How does a helical minibinder grip a site where aromatic rings sit among acidic side chains and loop backbone that needs hydrogen-bond partners? That is the problem posed by the IrrE N-terminal-like domain-containing protein from Thiotrichales. Every structure and binding effect described here is computed, not measured.

Target: MPSSDTTNVLRLSEVSSVELKSLLEKYDLQLIISPLNEAIPGSFWGDEEAGLIHNKVYARLDTPIHSIFHESCHFICMTQARREQLHTNAGGTQDEENAVCYLQLLLCNEIGAITAEKMMGDMDTWGYNFMLGSCRAWFEQDAKDSSQWLIDHKIISNDETPTYLLRQ

Starting binder: DREARRAEFREIMAAHRARAAALKHIDRDQVERLFDYYEELDRRDDPVLVAIGRVAAHLERLLSKEERRERAQ

Predicted structure:
Amino acid sequence: MPSSDTTNVLRLSEVSSVELKSLLEKYDLQLIISPLNEAIPGSFWGDEEAGLIHNKVYARLDTPIHSIFHESCHFICMTQARREQLHTNAGGTQDEENAVCYLQLLLCNEIGAITAEKMMGDMDTWGYNFMLGSCRAWFEQDAKDSSQWLIDHKIISNDETPTYLLRQ
Amino acid sequence: DREARRAEFREIMAAHRARAAALKHIDRDQVERLFDYYEELDRRDDPVLVAIGRVAAHLERLLSKEERRERAQ
């Protein structure tokens, strides 16, 4: 039984796993699809939310796309030392957490079935609880520091194009 | 502002704590781990508000589910 009360968020079963795996492989991440009635390895929140162990993102077909991107962007944005210890999304600063949210909105556009608009709505539905009342408002009006953080760490270029590099 | 939002979450989390205490069948270890995580996030000099919001939302889902189940009995 799904533990989420959010039936309409975009889920892994609704997007091309080939495209998603190809994107994640640019960051040395591997998407591993777990059977539907099994617990997802490394899932901090449990239920259908994605898990991260080392460079493997674990998900089920019912896992929300926002959750997969969020865990993947944690891998990209954390330090190498934390990656080597990694079992969860814990340990990041507010700046890093905001940068993760910003990056997932940039990267999701690379998958044909996904739009940033849908990702923003799904994050709001799920309860990410952004400043200014919505993900869109935050992204458009209060996220310049997050863009600059990603630029400073060479995760995106000055024109906000992904570099496909990990934070050092 | 950020302090106002931090205060709002403190009120929400206090209400969550009372709701959890009233339930007979909720997973006490899981709930305790989530409250401990919230306390750690809120204790920081620069609180991680997105993470706090996610804890609050996750607890709301757990509490609402269990409250519905106990009413059905």
């Amino acid at each position: 039984m799904p533990s989420s009360d959010t039936t309409n968020v975009l889920r892994l079963s609704e997007v091309s796993s080939v495209e998603l795996k190809s994107l994640l492989e640019k960051y040395d991440l591997q998407l591993i699809i777990s059977p539907l009635n099994e617990a997802i390895p490394g899932s901090f929140w449990g239920d259908e939310e994605a898990g991260l162990i080392h460079n493997k993102v674990y998900a089920r077909l019912d896992t929300p796309i926002h959750s997969i991107f969020h865990e993947s962007c944690h891998f990209i944005c954390m330090t190498q030392a934390r990656r080597e210890q990694l079992h969860t999304n814990a340990g990041g600063t507010q700046d890093e957490e905001n940068a993760v949210c910003y990056l997932q909105l940039l990267l999701c556009n690379e998958i044909g079935a996904i739009t940033a608009e849908k990702m923003m709505g799904d994050m709001d539905t799920w309860g990410y609880n952004f400043m200014l009342g919505s993900c869109r408002a935050w992204f458009e009006q209060d996220a310049k520091d997050s863009s600059q953080w990603l630029i400073d760490h060479k995760i995106i270029s000055n024109d906000e194009t992904p570099t496909y590099l990990l934070r050092q | 502002d950020r302090e106002a939002r931090r205060a709002e979450f403190r009120e929400i989390m206090a209400a969550h704590r009372a709701r959890a205490a009233a339930l007979k069948h909720i997973d006490r270890d899981q709930v305790e781990r989530l409250f401990d995580y919230y306390e750690e996030l809120d204790r920081r000099d620069d609180p991680v508000l997105v993470a706090i919001g996610r804890v609050a939302a996750h607890l709301e889902r757990l509490l609402s589910k269990e409250e519905r189940r106990e009413r059905a009995q």

Substitutions are always in the binder, and each variant is compared with the working design, the best one so far.

Q: What does p.Val48Asp do in the loop before helix 3?

A: It is predicted to diminish binding sharply. Valine rests against the target's Gln94 and Glu97. Aspartate keeps only the Glu97 contact and brings two negative charges together, a likely cost in this loop as it stands.

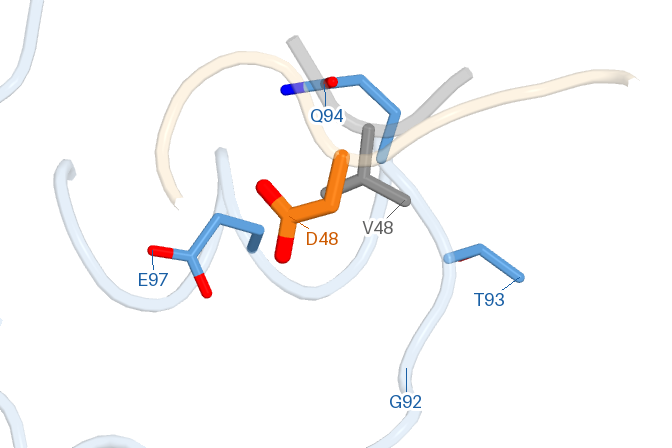
p.Val48Asp near target Gln94 and Glu97, with the old side chain gray, the new one orange and target residues blue. Each close-up shows one of several predicted models, with close polar atoms joined by dashes; the text follows the consensus of the predictions, so the two can differ.

Q: How does p.Gly53Tyr/p.Ala57Phe fare in helix 3?

A: Predicted binding is greatly diminished. The binder's Gly53 backbone hydrogen-bonds to target Asn129, and its Ala57 lies against target Gly127. The variant cannot be placed reliably; two rings may be too bulky for so close an approach.

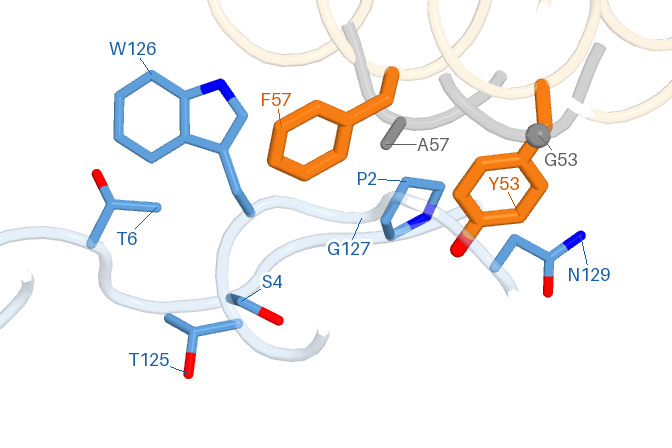
p.Gly53Tyr/p.Ala57Phe with target Trp126, Gly127 and Asn129.

Q: What about p.Ile52Val, in the same helix?

A: This is predicted to diminish binding steeply. Isoleucine has no lasting target contact and the variant's position is uncertain, so contacts do not explain the loss.

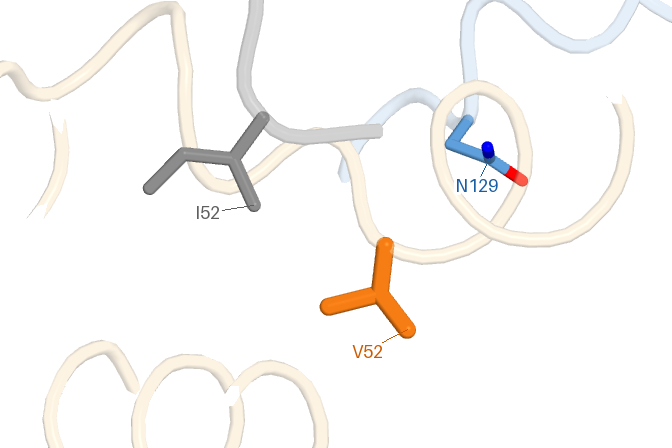
p.Ile52Val overlaid on the earlier pose, near target Asn129.

Q: What follows from p.Asp46Gly/p.Arg61Ile?

A: Modelled binding is much diminished. The binder's loop residue Asp46 only grazes target Gln94, while its Arg61, in helix 3, hydrogen-bonds to the target's Trp126 backbone. No dependable complex emerges. Isoleucine cannot make that side-chain bond, and glycine may loosen the loop.

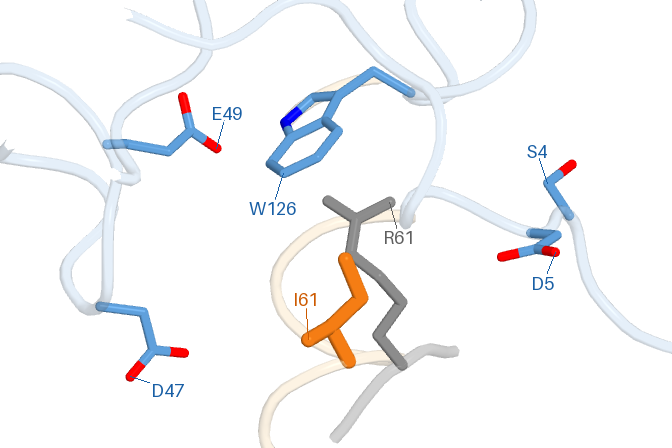
p.Arg61Ile with target Ser4 and Trp126.

Q: And p.Leu49Val, early in helix 3?

A: It is predicted to diminish binding heavily, leaving no clear docking geometry. Leucine merely brushes target Gln94 and Met131, which explains little. Valine's weaker preference for helices could contribute.

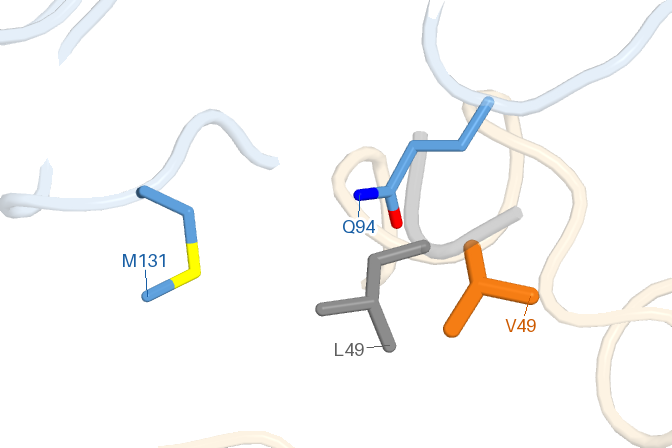
p.Leu49Val overlaid on the earlier pose, near target Gln94 and Met131.

Q: How does the loop respond to p.Arg44His/p.Val48Thr?

A: The pair is predicted to diminish binding. Threonine retains valine's contacts with target Gln94 and Glu97, but histidine loses arginine's hydrogen bond to the target's Gly92 backbone. Shorter reach is a plausible cause, though the two effects are not separated.

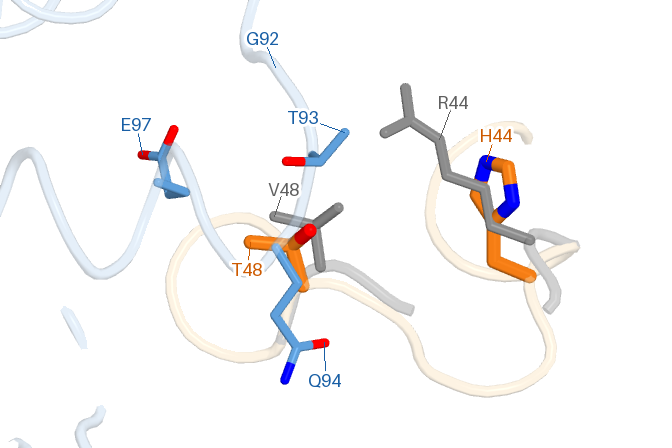
p.Arg44His/p.Val48Thr with target Gly92, Gln94 and Glu97.

Q: What happens with p.Arg54Tyr/p.Arg61Asn in helix 3?

A: Computed binding diminishes drastically. Binder Arg54 lies against target Trp45 and Tyr128 and forms a salt bridge with target Glu49, serving both aromatic and acidic neighbors. Tyrosine lacks that charge, and asparagine may fall short of the target's Trp126 backbone, but the variant gives no trustworthy pose to check.

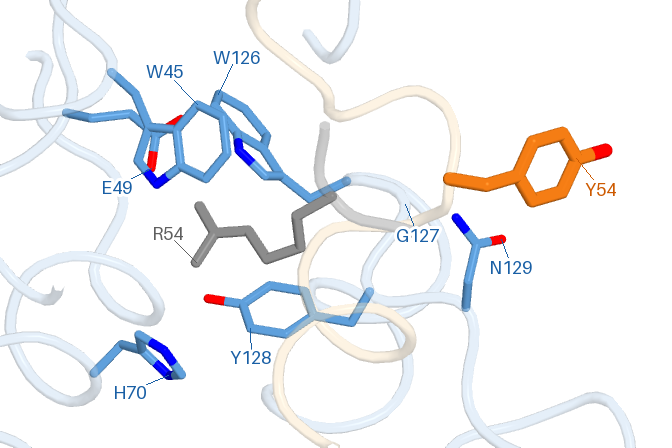
p.Arg54Tyr overlaid on the earlier pose, among target Trp45, Glu49 and Tyr128.

Q: Where does p.Leu34Phe/p.Arg61Asp lead?

A: It is predicted to diminish binding severely. In helix 2, phenylalanine keeps leucine's contact with target Trp45 and adds target Phe44. Aspartate, however, loses the bond to the target's Trp126 backbone and finds no stable partner, which may outweigh the added packing.

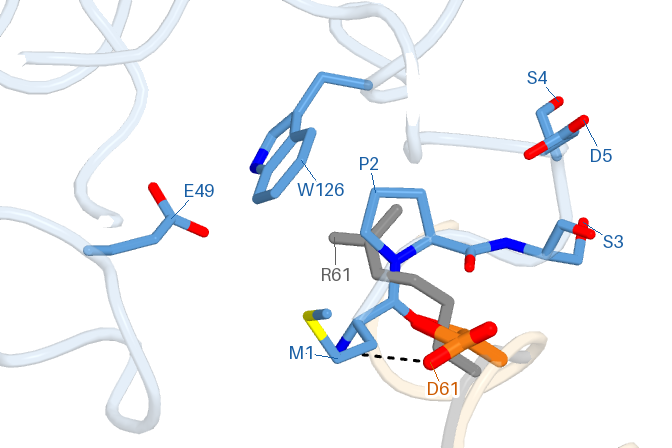
p.Arg61Asp with target Ser4, Glu49 and Trp126.

Q: What does the loop substitution p.Arg44Lys do?

A: Predicted binding diminishes sharply, and the binder's placement becomes uncertain. Lysine preserves the charge, so the bond to the target's Gly92 backbone probably depends on arginine's reach and its flat array of hydrogen-bond donors.

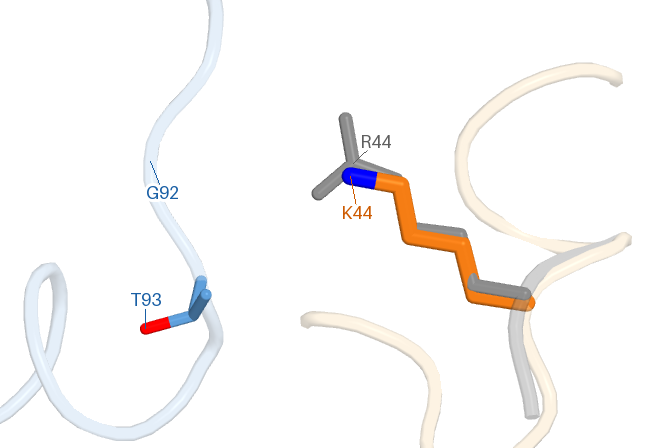
p.Arg44Lys overlaid on the earlier pose, near target Gly92 and Thr93.

Q: How about p.Phe9Leu/p.Arg44Asp?

A: Together they are predicted to diminish binding. Leucine, in helix 1, gives up phenylalanine's contact with target Asn129, and aspartate loses the bond to target Gly92. Binder Arg5 also releases the target's Asn129 backbone. Either substitution could be responsible.

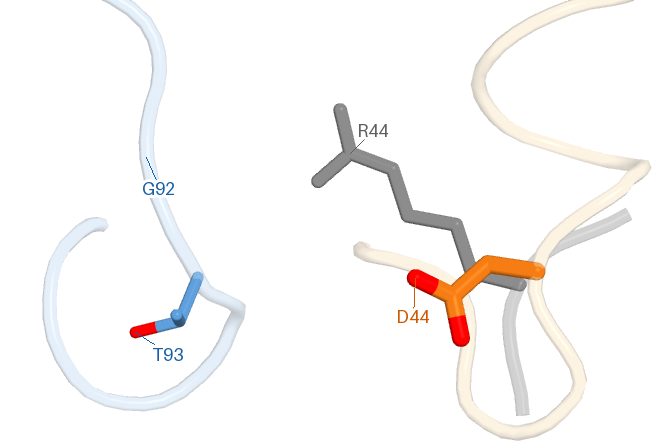
p.Arg44Asp with target Gly92 and Thr93.

Q: What comes of p.His58Lys in helix 3?

A: It is predicted to boost binding and joins the working design. Histidine simply leans on target Trp45. Lysine keeps that contact, hydrogen-bonds to the same residue's backbone and forms a salt bridge with target Asp47, so a flexible cation seems to suit this acidic loop. Elsewhere, binder Ile12 meets target Met1, and binder Arg54 bonds to target His70.

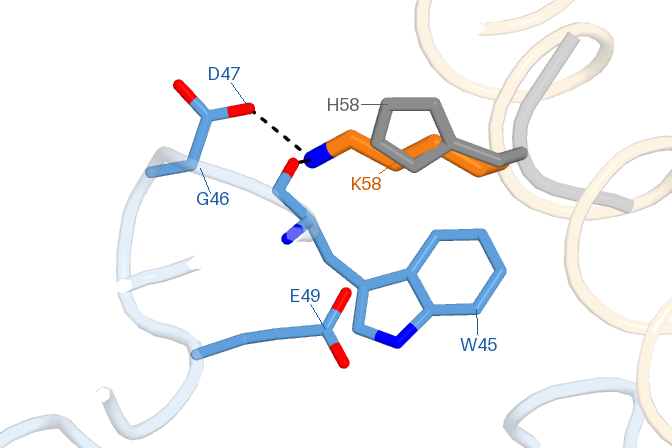
p.His58Lys with target Trp45 and Asp47.

Q: How does helix 3 take p.Leu49Phe/p.Ala51Thr?

A: Predicted binding gets a boost, and both substitutions are kept. Threonine settles against target Trp45, which alanine hardly reaches. Phenylalanine only skims target Gln94 and Asn129, losing the backbone bond that leucine now makes to Gln94. Binder Asp46 gains packing on target Gln94, while binder residues 48, 57 and 58 each shed a contact. Better coverage of the tryptophan may help, but this mixed exchange singles out neither substitution.

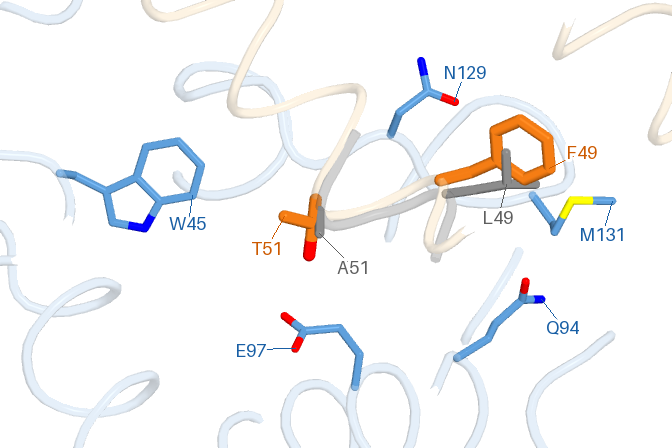
p.Leu49Phe/p.Ala51Thr with target Trp45, Gln94 and Asn129.

Q: What is the effect of p.Arg33Lys in helix 2?

A: Binding is predicted to stay about level, so arginine remains. Both residues hydrogen-bond to the target's Phe44 backbone, suggesting either donor serves. Lysine's extra packing on that residue brings no evident benefit.

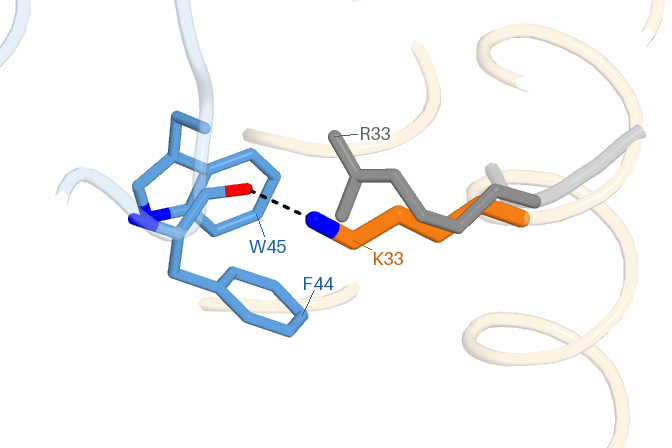
p.Arg33Lys with target Phe44 and Trp45.

Q: And p.Arg5Lys/p.Arg54Asn, in helices 1 and 3?

A: This variant is predicted to diminish binding. Lysine keeps its hold on the target's Asn129 and Met131 side chains but loses the Asn129 backbone. Asparagine stays against target Trp45 and Tyr128, even bonding to the latter's backbone, yet forfeits the links to target Glu49 and His70. The lost polar contacts probably outweigh the new one.

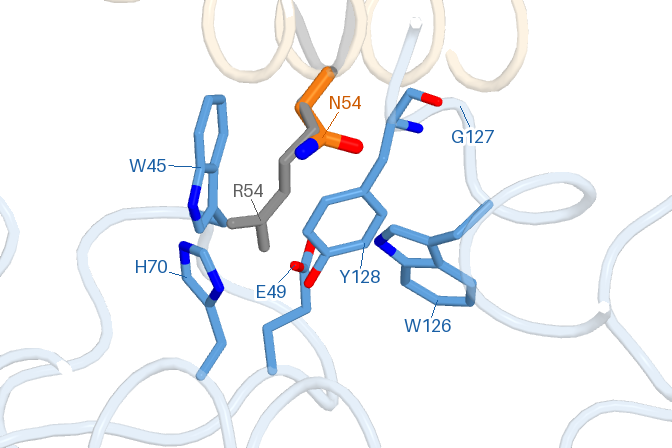
p.Arg54Asn among target Trp45, Glu49, His70 and Tyr128.

Q: What does p.Val50Tyr bring to helix 3?

A: It greatly diminishes modelled binding. Valine nestles against target Glu97, Tyr128 and Phe130. Tyrosine keeps these, reaches target His70 and Cys101, and hydrogen-bonds to Glu97. The added contacts do not explain the outcome; crowding or burial of polar groups might.

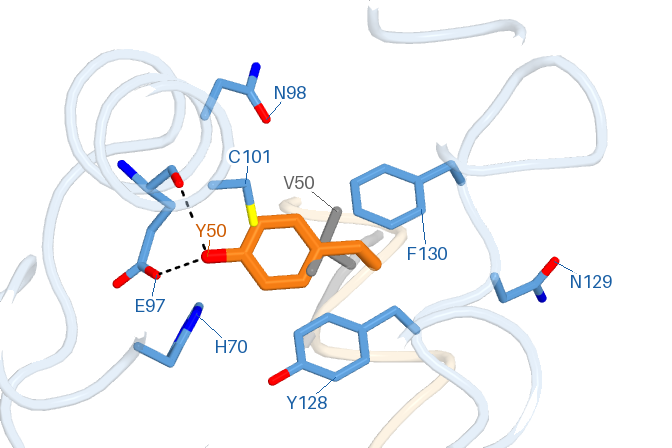
p.Val50Tyr among target His70, Glu97, Cys101 and Phe130.

Q: How does the loop fare with p.Pro47Ile/p.Val48Asp?

A: The pair is predicted to boost binding and is carried forward. Proline scarcely meets target Gln94, whereas isoleucine's backbone hydrogen-bonds to it. Binder Asp46 gains a bond to the target's Gln94 backbone, binder Val50 pairs backbones with target Asn129, and binder Arg5 shifts its backbone partner from target Asn129 to Phe130. Aspartate still sits beside the like charge of target Glu97. Since p.Val48Asp alone fares poorly in the starting design, replacing proline, which frees a backbone NH, may be what helps, although the intervening substitutions could also matter.

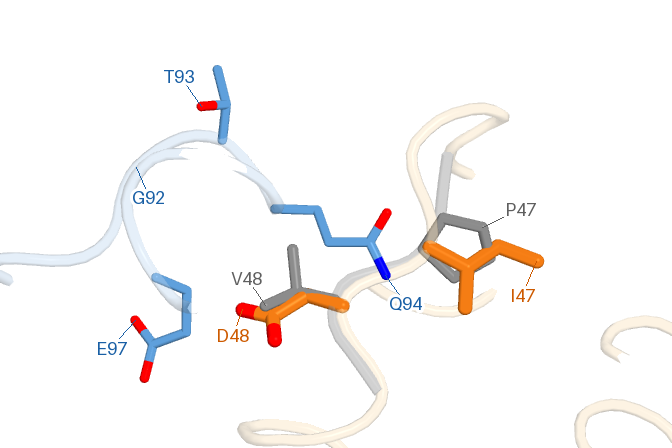
p.Pro47Ile/p.Val48Asp with target Gln94 and Glu97.

The best design overall carries p.Pro47Ile/p.Val48Asp/p.Leu49Phe/p.Ala51Thr/p.His58Lys. Its interface is confidently modelled, and the combination is predicted to boost binding greatly over the start.

Final binder: DREARRAEFREIMAAHRARAAALKHIDRDQVERLFDYYEELDRRDDIDFVTIGRVAAKLERLLSKEERRERAQ

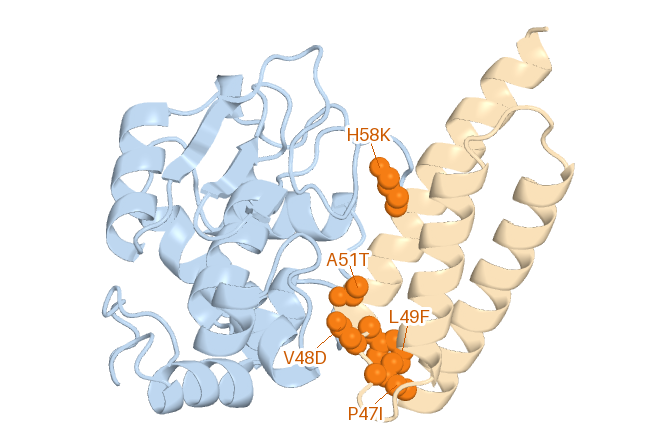
The final complex, with the target pale blue, the binder pale orange and side chains that differ from the start as orange spheres.

For this target, the predictions favor long, positively charged hydrogen-bond donors. The binder's Arg54 and Lys58 pair with target Glu49 and Asp47, while its Arg5, Arg44 and Arg61 reach target backbone. Around target Phe44 and Trp45, they favor packing from binder Leu34, Tyr37, Thr51 and Val55. They also favor a compact hydrophobe at binder position 50, isoleucine at 52, and a loop at 46 and 47 that can hydrogen-bond to target Gln94.

They argue against replacing binder Arg44, even with lysine, and against tyrosine at 50 or valine at 49. Paired substitutions also caution against rings at binder positions 53 and 57, or giving up arginine at 54 or 61. An acid at 48 is favored only in the later design, alongside Ile47, so it should be judged together with its loop.